# Tuning a minibinder against a putative minor capsid protein

The target is a putative minor capsid protein from Macrococcus canis.

Target sequence: MTQLPLSFLIHEMEYHEFYGSDSWDTDLYRDPVTVKNIRFDETTVYSKDLTERKIVANGVVFVDGFHSTPILDYKEESKVYINGKKYIIVKVIPCYQPQSNTIHHYELEVV

Starting binder: RNLRDYVSEFAPTMIRMFDARGGNEPSEEGIQAFRDFVRKYLPEMAPDLSDDELAEVLDRIVEVYREYVSQ

The two are predicted to dock like this:
């Protein structure tokens, strides 16, 4: 079992899990959770469209399956706050340990 | 543990970690920057490898990156 390096995971975020919308299309979120030992990099993420590259995200959050606490299952459309700035999770990419169902880390694409 | 398995496991992850920081470049300067990045973090990611094994895995990961940026 391997891990992302702790020395890479120098940030934290406040995660607000999306769980639906009310009848007025107001987004609903669960109580915030502070997730420690994550890595946030502002970067341009492009689609894998065969005909054209489109910008699909403005940052990536790395969450390690061992070092990042607490351990959560992440949901698309959830809010995160990093350094006082708000982002929305648009894609959750689970990366697994070799030949295993055990999470190695998540990559969260955010806007 | 087969060293090939370490390379196949870590190379994509190391490339994504480095790429998220911006600016892949197919120059020897860019390759050296990636090598320095891997040298910094790989020992912590694979603490069970000896120094000789780390050096071999590092070289192989850098070759994967070289192919990646040459496309």

All structures and binding changes described here are computer predictions, not laboratory measurements.

## Candidate 1

In the binder's second helix, Y41 rests against target P5, S7 and F8, and M45 against target P5. What do Y41G and M45Y do?

The pair is predicted to be damaging, so the starting design remains the baseline. No reliable binding pose emerges. Glycine removes a contacting ring and may loosen the helix, while tyrosine may fit poorly at position 45.

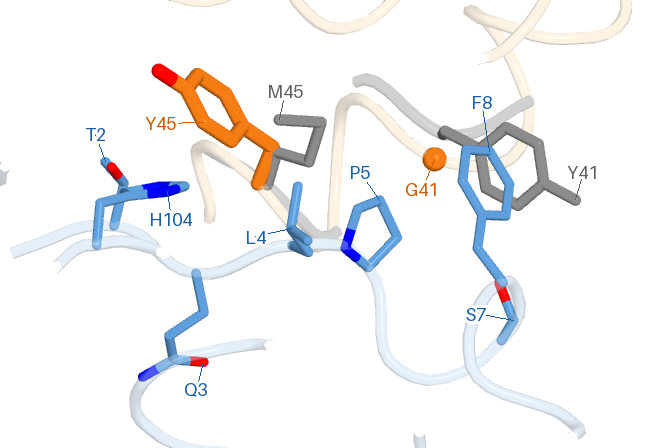
M45Y and Y41G near target P5, S7 and F8, with old side chains gray, new ones orange and target residues blue. These views use one predicted model apiece and draw its polar contacts as dashes; some don't hold up in repeat predictions, and the text doesn't count them.

## Candidate 2

Along the binder's first helix, F10 touches target T2, R16 forms a salt bridge with target E107, M17 meets target P5, F8 and F62, and A20 meets target D41 and F62. How do F10Y, R16M, M17Q and A20L fare?

They are predicted to be severely damaging, and the binder cannot be placed with confidence. Losing a charge pair and making a hydrophobic contact polar are plausible causes, though neither is isolated.

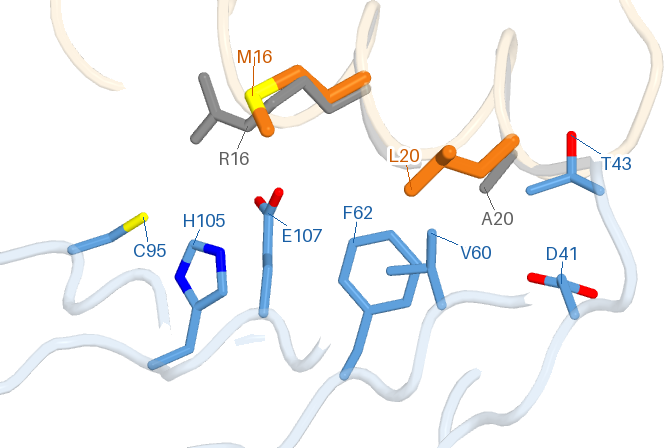
A20L and R16M, laid onto the baseline's pose, near target D41, F62 and E107.

## Candidate 3

Binder E9 hydrogen-bonds to target T2 and touches P98, while binder Y41 covers target P5, S7 and F8. What follows from E9L with Y41A?

This combination is predicted to be advantageous and becomes the baseline. The binder shifts: L9 nestles among target C95, P98 and H104, and A41 touches target F8. Binder D5 and Y6 gain contacts as R16, M17 and A20 lose some. Leucine probably suits this largely nonpolar patch, although the smaller residue at 41 may also allow the shift.

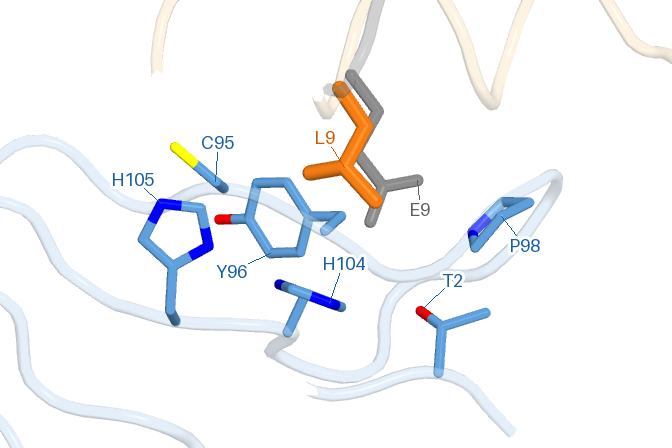
E9L near target C95, P98 and H104, with the earlier binder laid onto the candidate's pose.

## Candidate 4

Binder L9 contacts target C95, P98 and H104, and binder R21 lies near the like-charged target R39. The binder's own R39 has no steady partner, while its M45 touches target L4 and P5 and shares a backbone hydrogen bond with Q3. What about L9A, R21F, R39Y and M45Y?

The set is predicted to be highly damaging. No dependable pose is found, perhaps because alanine cannot fill leucine's place. M45Y, shared with candidate 1, is also suspect.

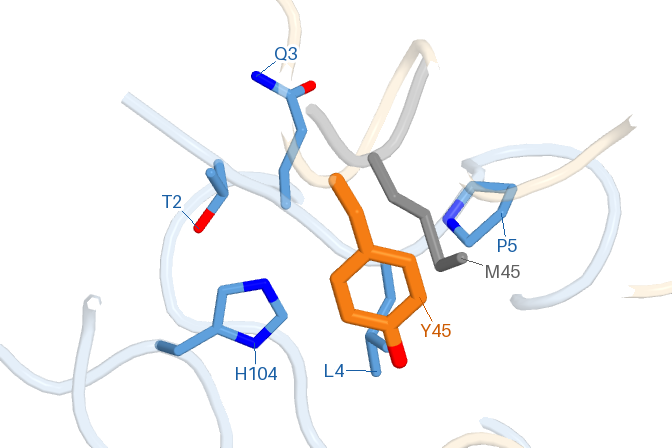
M45Y beside target Q3, L4 and P5.

## Candidate 5

Binder D5 touches target P98 and hydrogen-bonds to the Q99 backbone, while binder P47 grazes target M1. How does the design respond to D5N and P47D?

Together they are predicted to be damaging, and the baseline stands. N5 bonds to the target P98 backbone instead, and D47 only brushes target M1. Binder E44 gains a hydrogen bond to target S7, but L9 loses target C95 and T13 loses target F62 and H105, suggesting a less snug first helix.

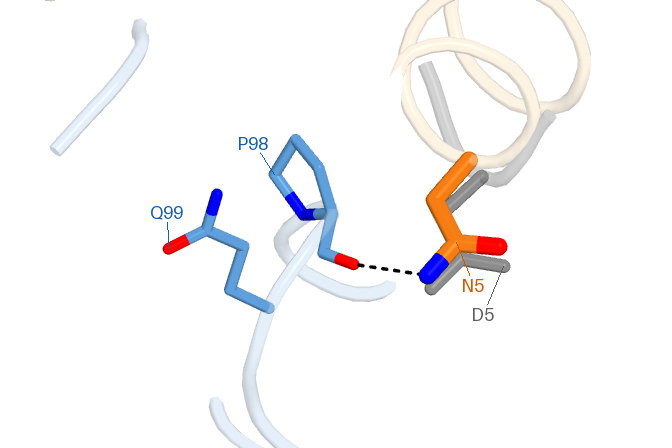
D5N beside target P98 and Q99.

## Candidate 6

Binder D5 contacts target P98 and Q99, and binder E44 lies against target P5 while hydrogen-bonding to the L6 backbone. What happens when D5N comes with E44D?

The pairing is predicted to be advantageous, and both mutations enter the baseline. N5 again bonds to the target P98 backbone. The shorter D44 makes a backbone hydrogen bond with target Q3, while binder M45 leaves target L4. Since D5N also appears in candidate 5, its accompanying mutation seems to decide the difference.

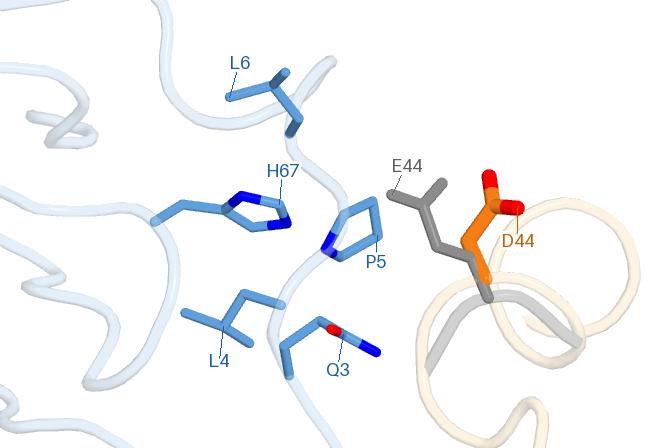
E44D near target Q3, P5 and L6.

## Candidate 7

Binder R1 skims target Q99, N5 bonds to target P98, A20 sits against target D41 and T43, and D48 lightly touches target M1, T2 and Q99. What is the effect of R1I, N5E, A20K and D48Y?

The effect is predicted to be very damaging. I1 has no steady partner, E5 switches to target Q99, K20 keeps only target D41, and Y48 leans on target M1. Binder L9 loses target C95, and M45 its backbone bond to target Q3, so both helices may sit less well.

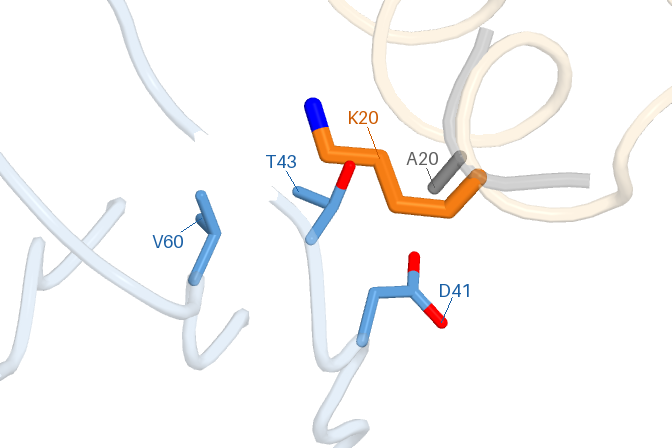
A20K near target D41, T43 and V60.

## Candidate 8

Binder F10 rests on target T2, whereas binder D19 has no consistent contact. Where do F10V and D19A lead?

These mutations are predicted to be strongly damaging. V10 no longer holds a target contact, and A19 just grazes target T43. Despite gains elsewhere, binder N5 and Y6 let go of target P98. Valine is probably too short to replace the ring, and its branching is less suited to a helix.

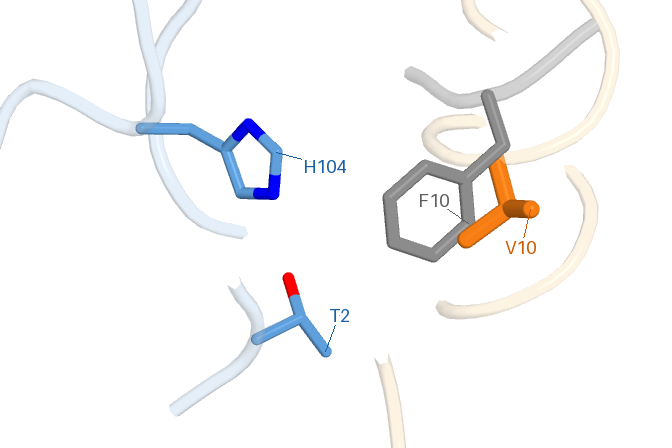
F10V beside target T2 and H104.

## Candidate 9

Binder N5 and D44 hydrogen-bond to target P98 and Q3 respectively. Binder L9 meets target C95, P98 and H104, and A41 meets target F8. How do N5D, L9A, A41G and D44E turn out?

They are predicted to be severely damaging and leave the pose uncertain. N5D and D44E simply restore the residues of candidate 3, which points to L9A, A41G or both. Each removes nonpolar surface from the interface.

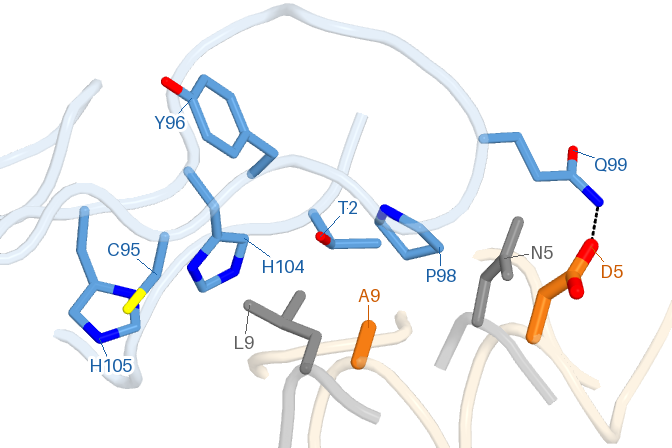
L9A and N5D near target C95, P98, Q99 and H104.

## Candidate 10

Binder F10 lies against target T2, and binder D48 brushes target M1, T2 and Q99. What comes of F10L with D48M?

This candidate is predicted to be highly damaging. M48 settles against target M1, but L10 only skims target T2 and H104. Binder N5 loses its bond to target P98, L9 loses target C95, and T13 loses target F62. Hydrophobicity alone seems insufficient at position 10, although D48M may contribute.

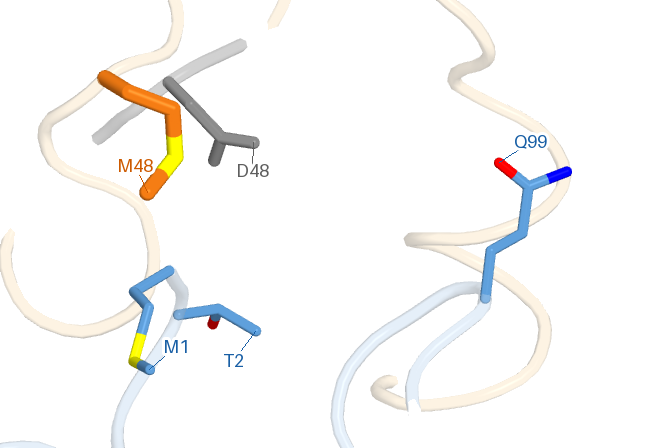
D48M near target M1, T2 and Q99.

## Candidate 11

Binder N5 hydrogen-bonds to the target P98 backbone, and binder F37 touches target F8. What do N5H and F37I bring?

The change is predicted to be very damaging, with no trustworthy pose to inspect. Histidine may not reproduce asparagine's bonding geometry, and isoleucine gives up an aromatic pairing. Either could be responsible.

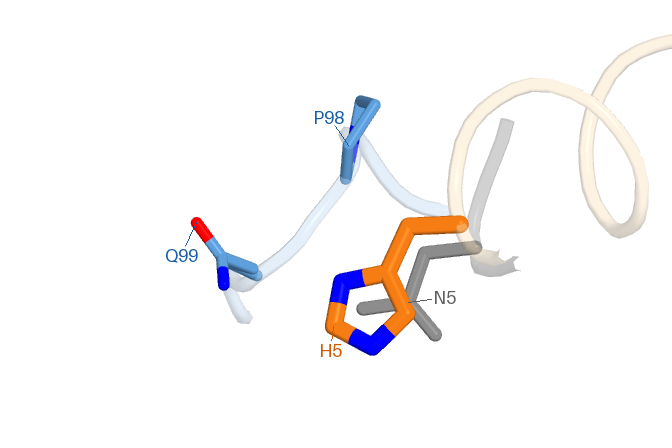
N5H beside target P98 and Q99.

## Candidate 12

Binder M17 lies among target L4, F8, R39 and F62, while the binder's loop residue A46 grazes target T2. How are M17Y and A46T received?

The two are predicted to be strongly damaging, and the binder's placement is unresolved. A rigid tyrosine ring may not fit where flexible methionine does, though an effect of A46T cannot be excluded.

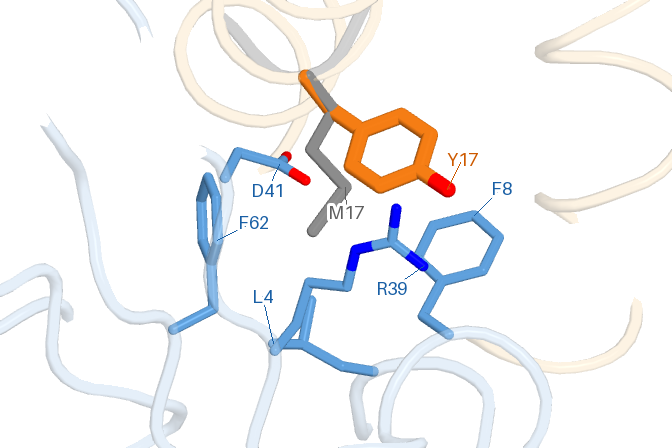
M17Y among target L4, F8, R39 and F62.

## Candidate 13

With binder F10 on target T2, and binder D48 at the fringe of target M1, T2 and Q99, what do F10L and D48N do?

They are predicted to be severely damaging. L10 makes only glancing contact with target H104, as does N48 with target M1. The resemblance to candidate 10 implicates F10L, but both candidates also remove the negative charge at 48.

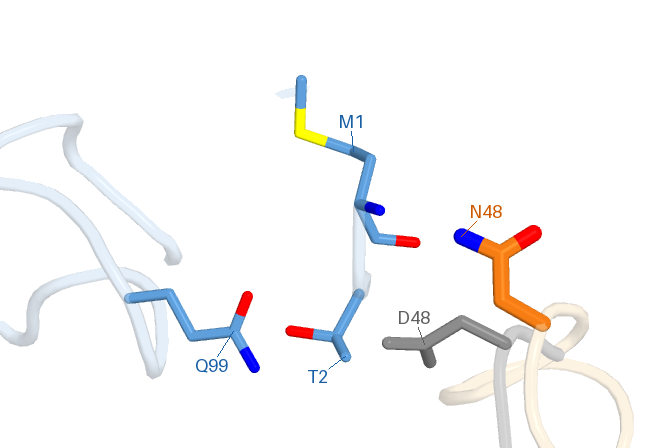
D48N near target M1, T2 and Q99.

## Candidate 14

Binder L9 sits among target C95, P98 and H104, and binder A41 against target F8. What happens when L9F and A41L enlarge both?

The enlargement is predicted to be highly damaging and yields no reliable pose. Phenylalanine may overfill the site at position 9. Position 41 holds a large tyrosine in the starting design, so any crowding there would probably depend on the shifted pose.

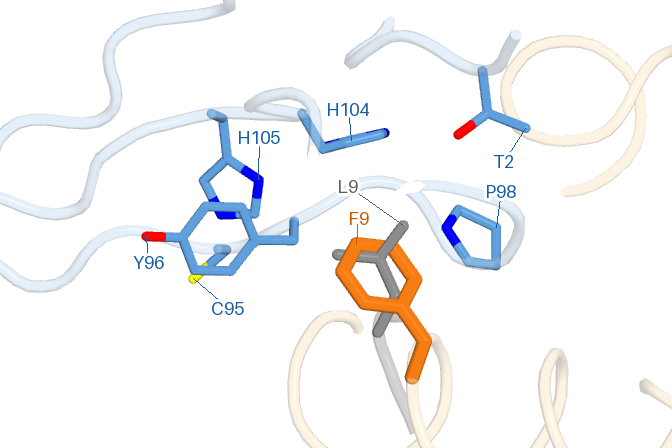
L9F among target C95, P98 and H104.

## Candidate 15

Binder R1 and R21 make only faint contact with target Q99 and R39 respectively. How do R1Y and R21I fare?

Replacing both arginines is predicted to be very damaging. Y1 rests on target Q99, and I21 still only grazes target R39. Binder R16 and D48 gain contacts, while L9 loses target C95 and T13 loses target F62 and H105. Contacts at the mutated positions do not explain so large a decline.

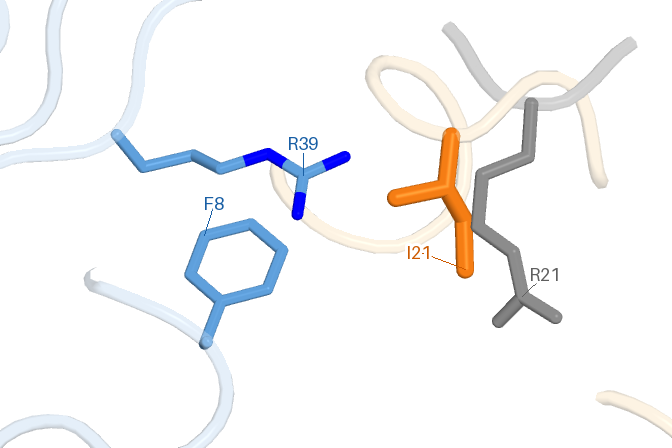
R21I near target F8 and R39.

## Candidate 16

Binder S8, D19 and G23 have no steady target partners, and binder P47 brushes target M1 and Q3. What results from S8R, D19A, G23F and P47D?

The group is predicted to be advantageous, and all four join the baseline. R8, A19 and F23 make no lasting contact, while D47 hydrogen-bonds to the target M1 backbone. Binder P12 now meets target K48 and L50, and T13 bonds to target K48, although contacts with target L4, V60 and F62 are lost.

The added contacts may explain the gain, but no single mutation earns the credit. P47D and D19A also appear in candidates 5 and 8, so context seems to matter.

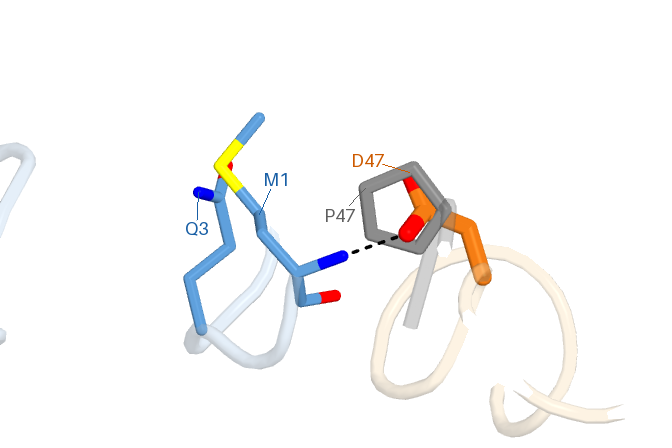
P47D beside target M1 and Q3.

## Candidate 17

Binder F10 touches target T2, while binder E25 sits in a loop without a regular partner. What about F10V with E25D?

This pair is predicted to be strongly damaging. Neither new residue holds a target contact, and the pose moves. Binder F37 and A41 gain target F8, but P12 loses target K48 and L50, and T13 its bond to target K48. As in candidate 8, the missing ring is the likelier cause.

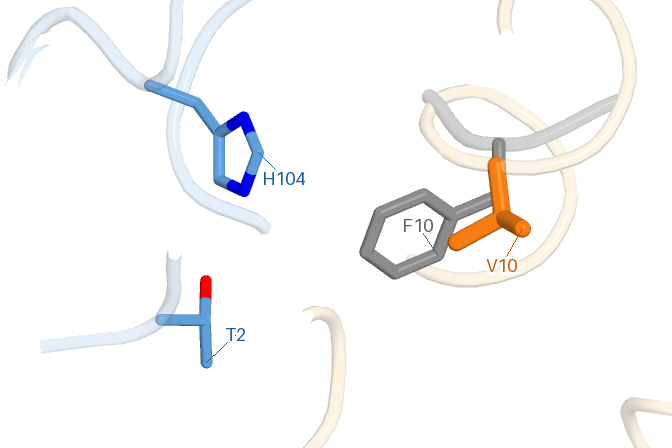
F10V near target T2 and H104.

## Candidate 18

Binder N5 and D47 bond to the backbones of target P98 and M1 respectively. Binder L9 contacts target C95, P98 and H104, and binder F23 has no steady partner. What happens when N5D, L9E, F23G and D47P restore the starting residues?

The reversal is predicted to be severely damaging, and no dependable pose remains. Returning a charge to position 9 may be especially costly without the starting design's Y41 contacts, though the four effects cannot be separated.

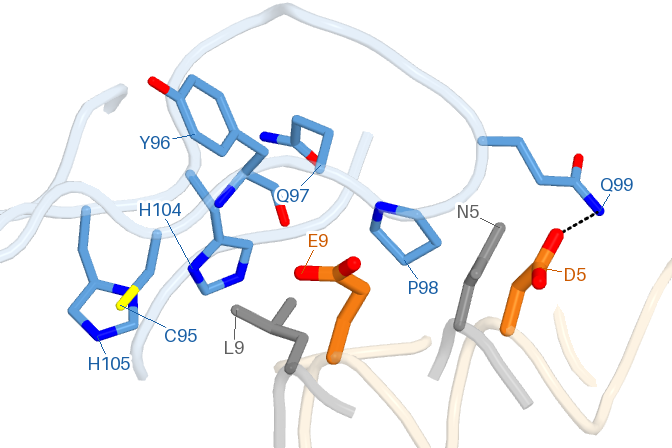
L9E and N5D near target C95, P98, Q99 and H104.

## What the predictions favor

Candidate 16 is the best design overall, with a confidently modelled interface and a large predicted advantage over the start. It carries D5N, S8R, E9L, D19A, G23F, Y41A, E44D and P47D.

Final binder: RNLRNYVRLFAPTMIRMFAARGFNEPSEEGIQAFRDFVRKALPDMADDLSDDELAEVLDRIVEVYREYVSQ

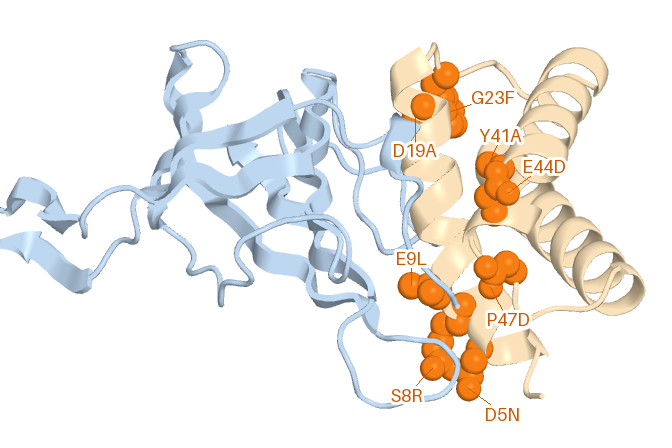
The final complex, with the target pale blue, the binder pale orange and side chains that differ from the start as orange spheres.

The binder's first helix carries most of the modelled interface. The predictions favor leucine at 9 against target C95, P98 and H104, phenylalanine at 10 against target T2, and flexible methionine at 17 against target F8 and F62. Binder Y6 covers target T2 and P98, P12 and I15 meet target L50, and small A20 sits against target D41.

Polar contacts complete this face: asparagine at 5 bonds to the target P98 backbone, threonine at 13 bonds to target K48 and E107, and arginine at 16 pairs with target E107 and E109. Beyond it, binder M45 and D47 hold the target's N-terminal backbone, while binder Y68 and Q71 reach target L50 and R53.

Because mutations always come in groups, preferences at single positions remain inferences. With that caution, the predictions favor avoiding smaller, bulkier or acidic residues at binder position 9, aliphatic residues at 10, glutamine or tyrosine at 17, glycine at 41 and tyrosine at 45.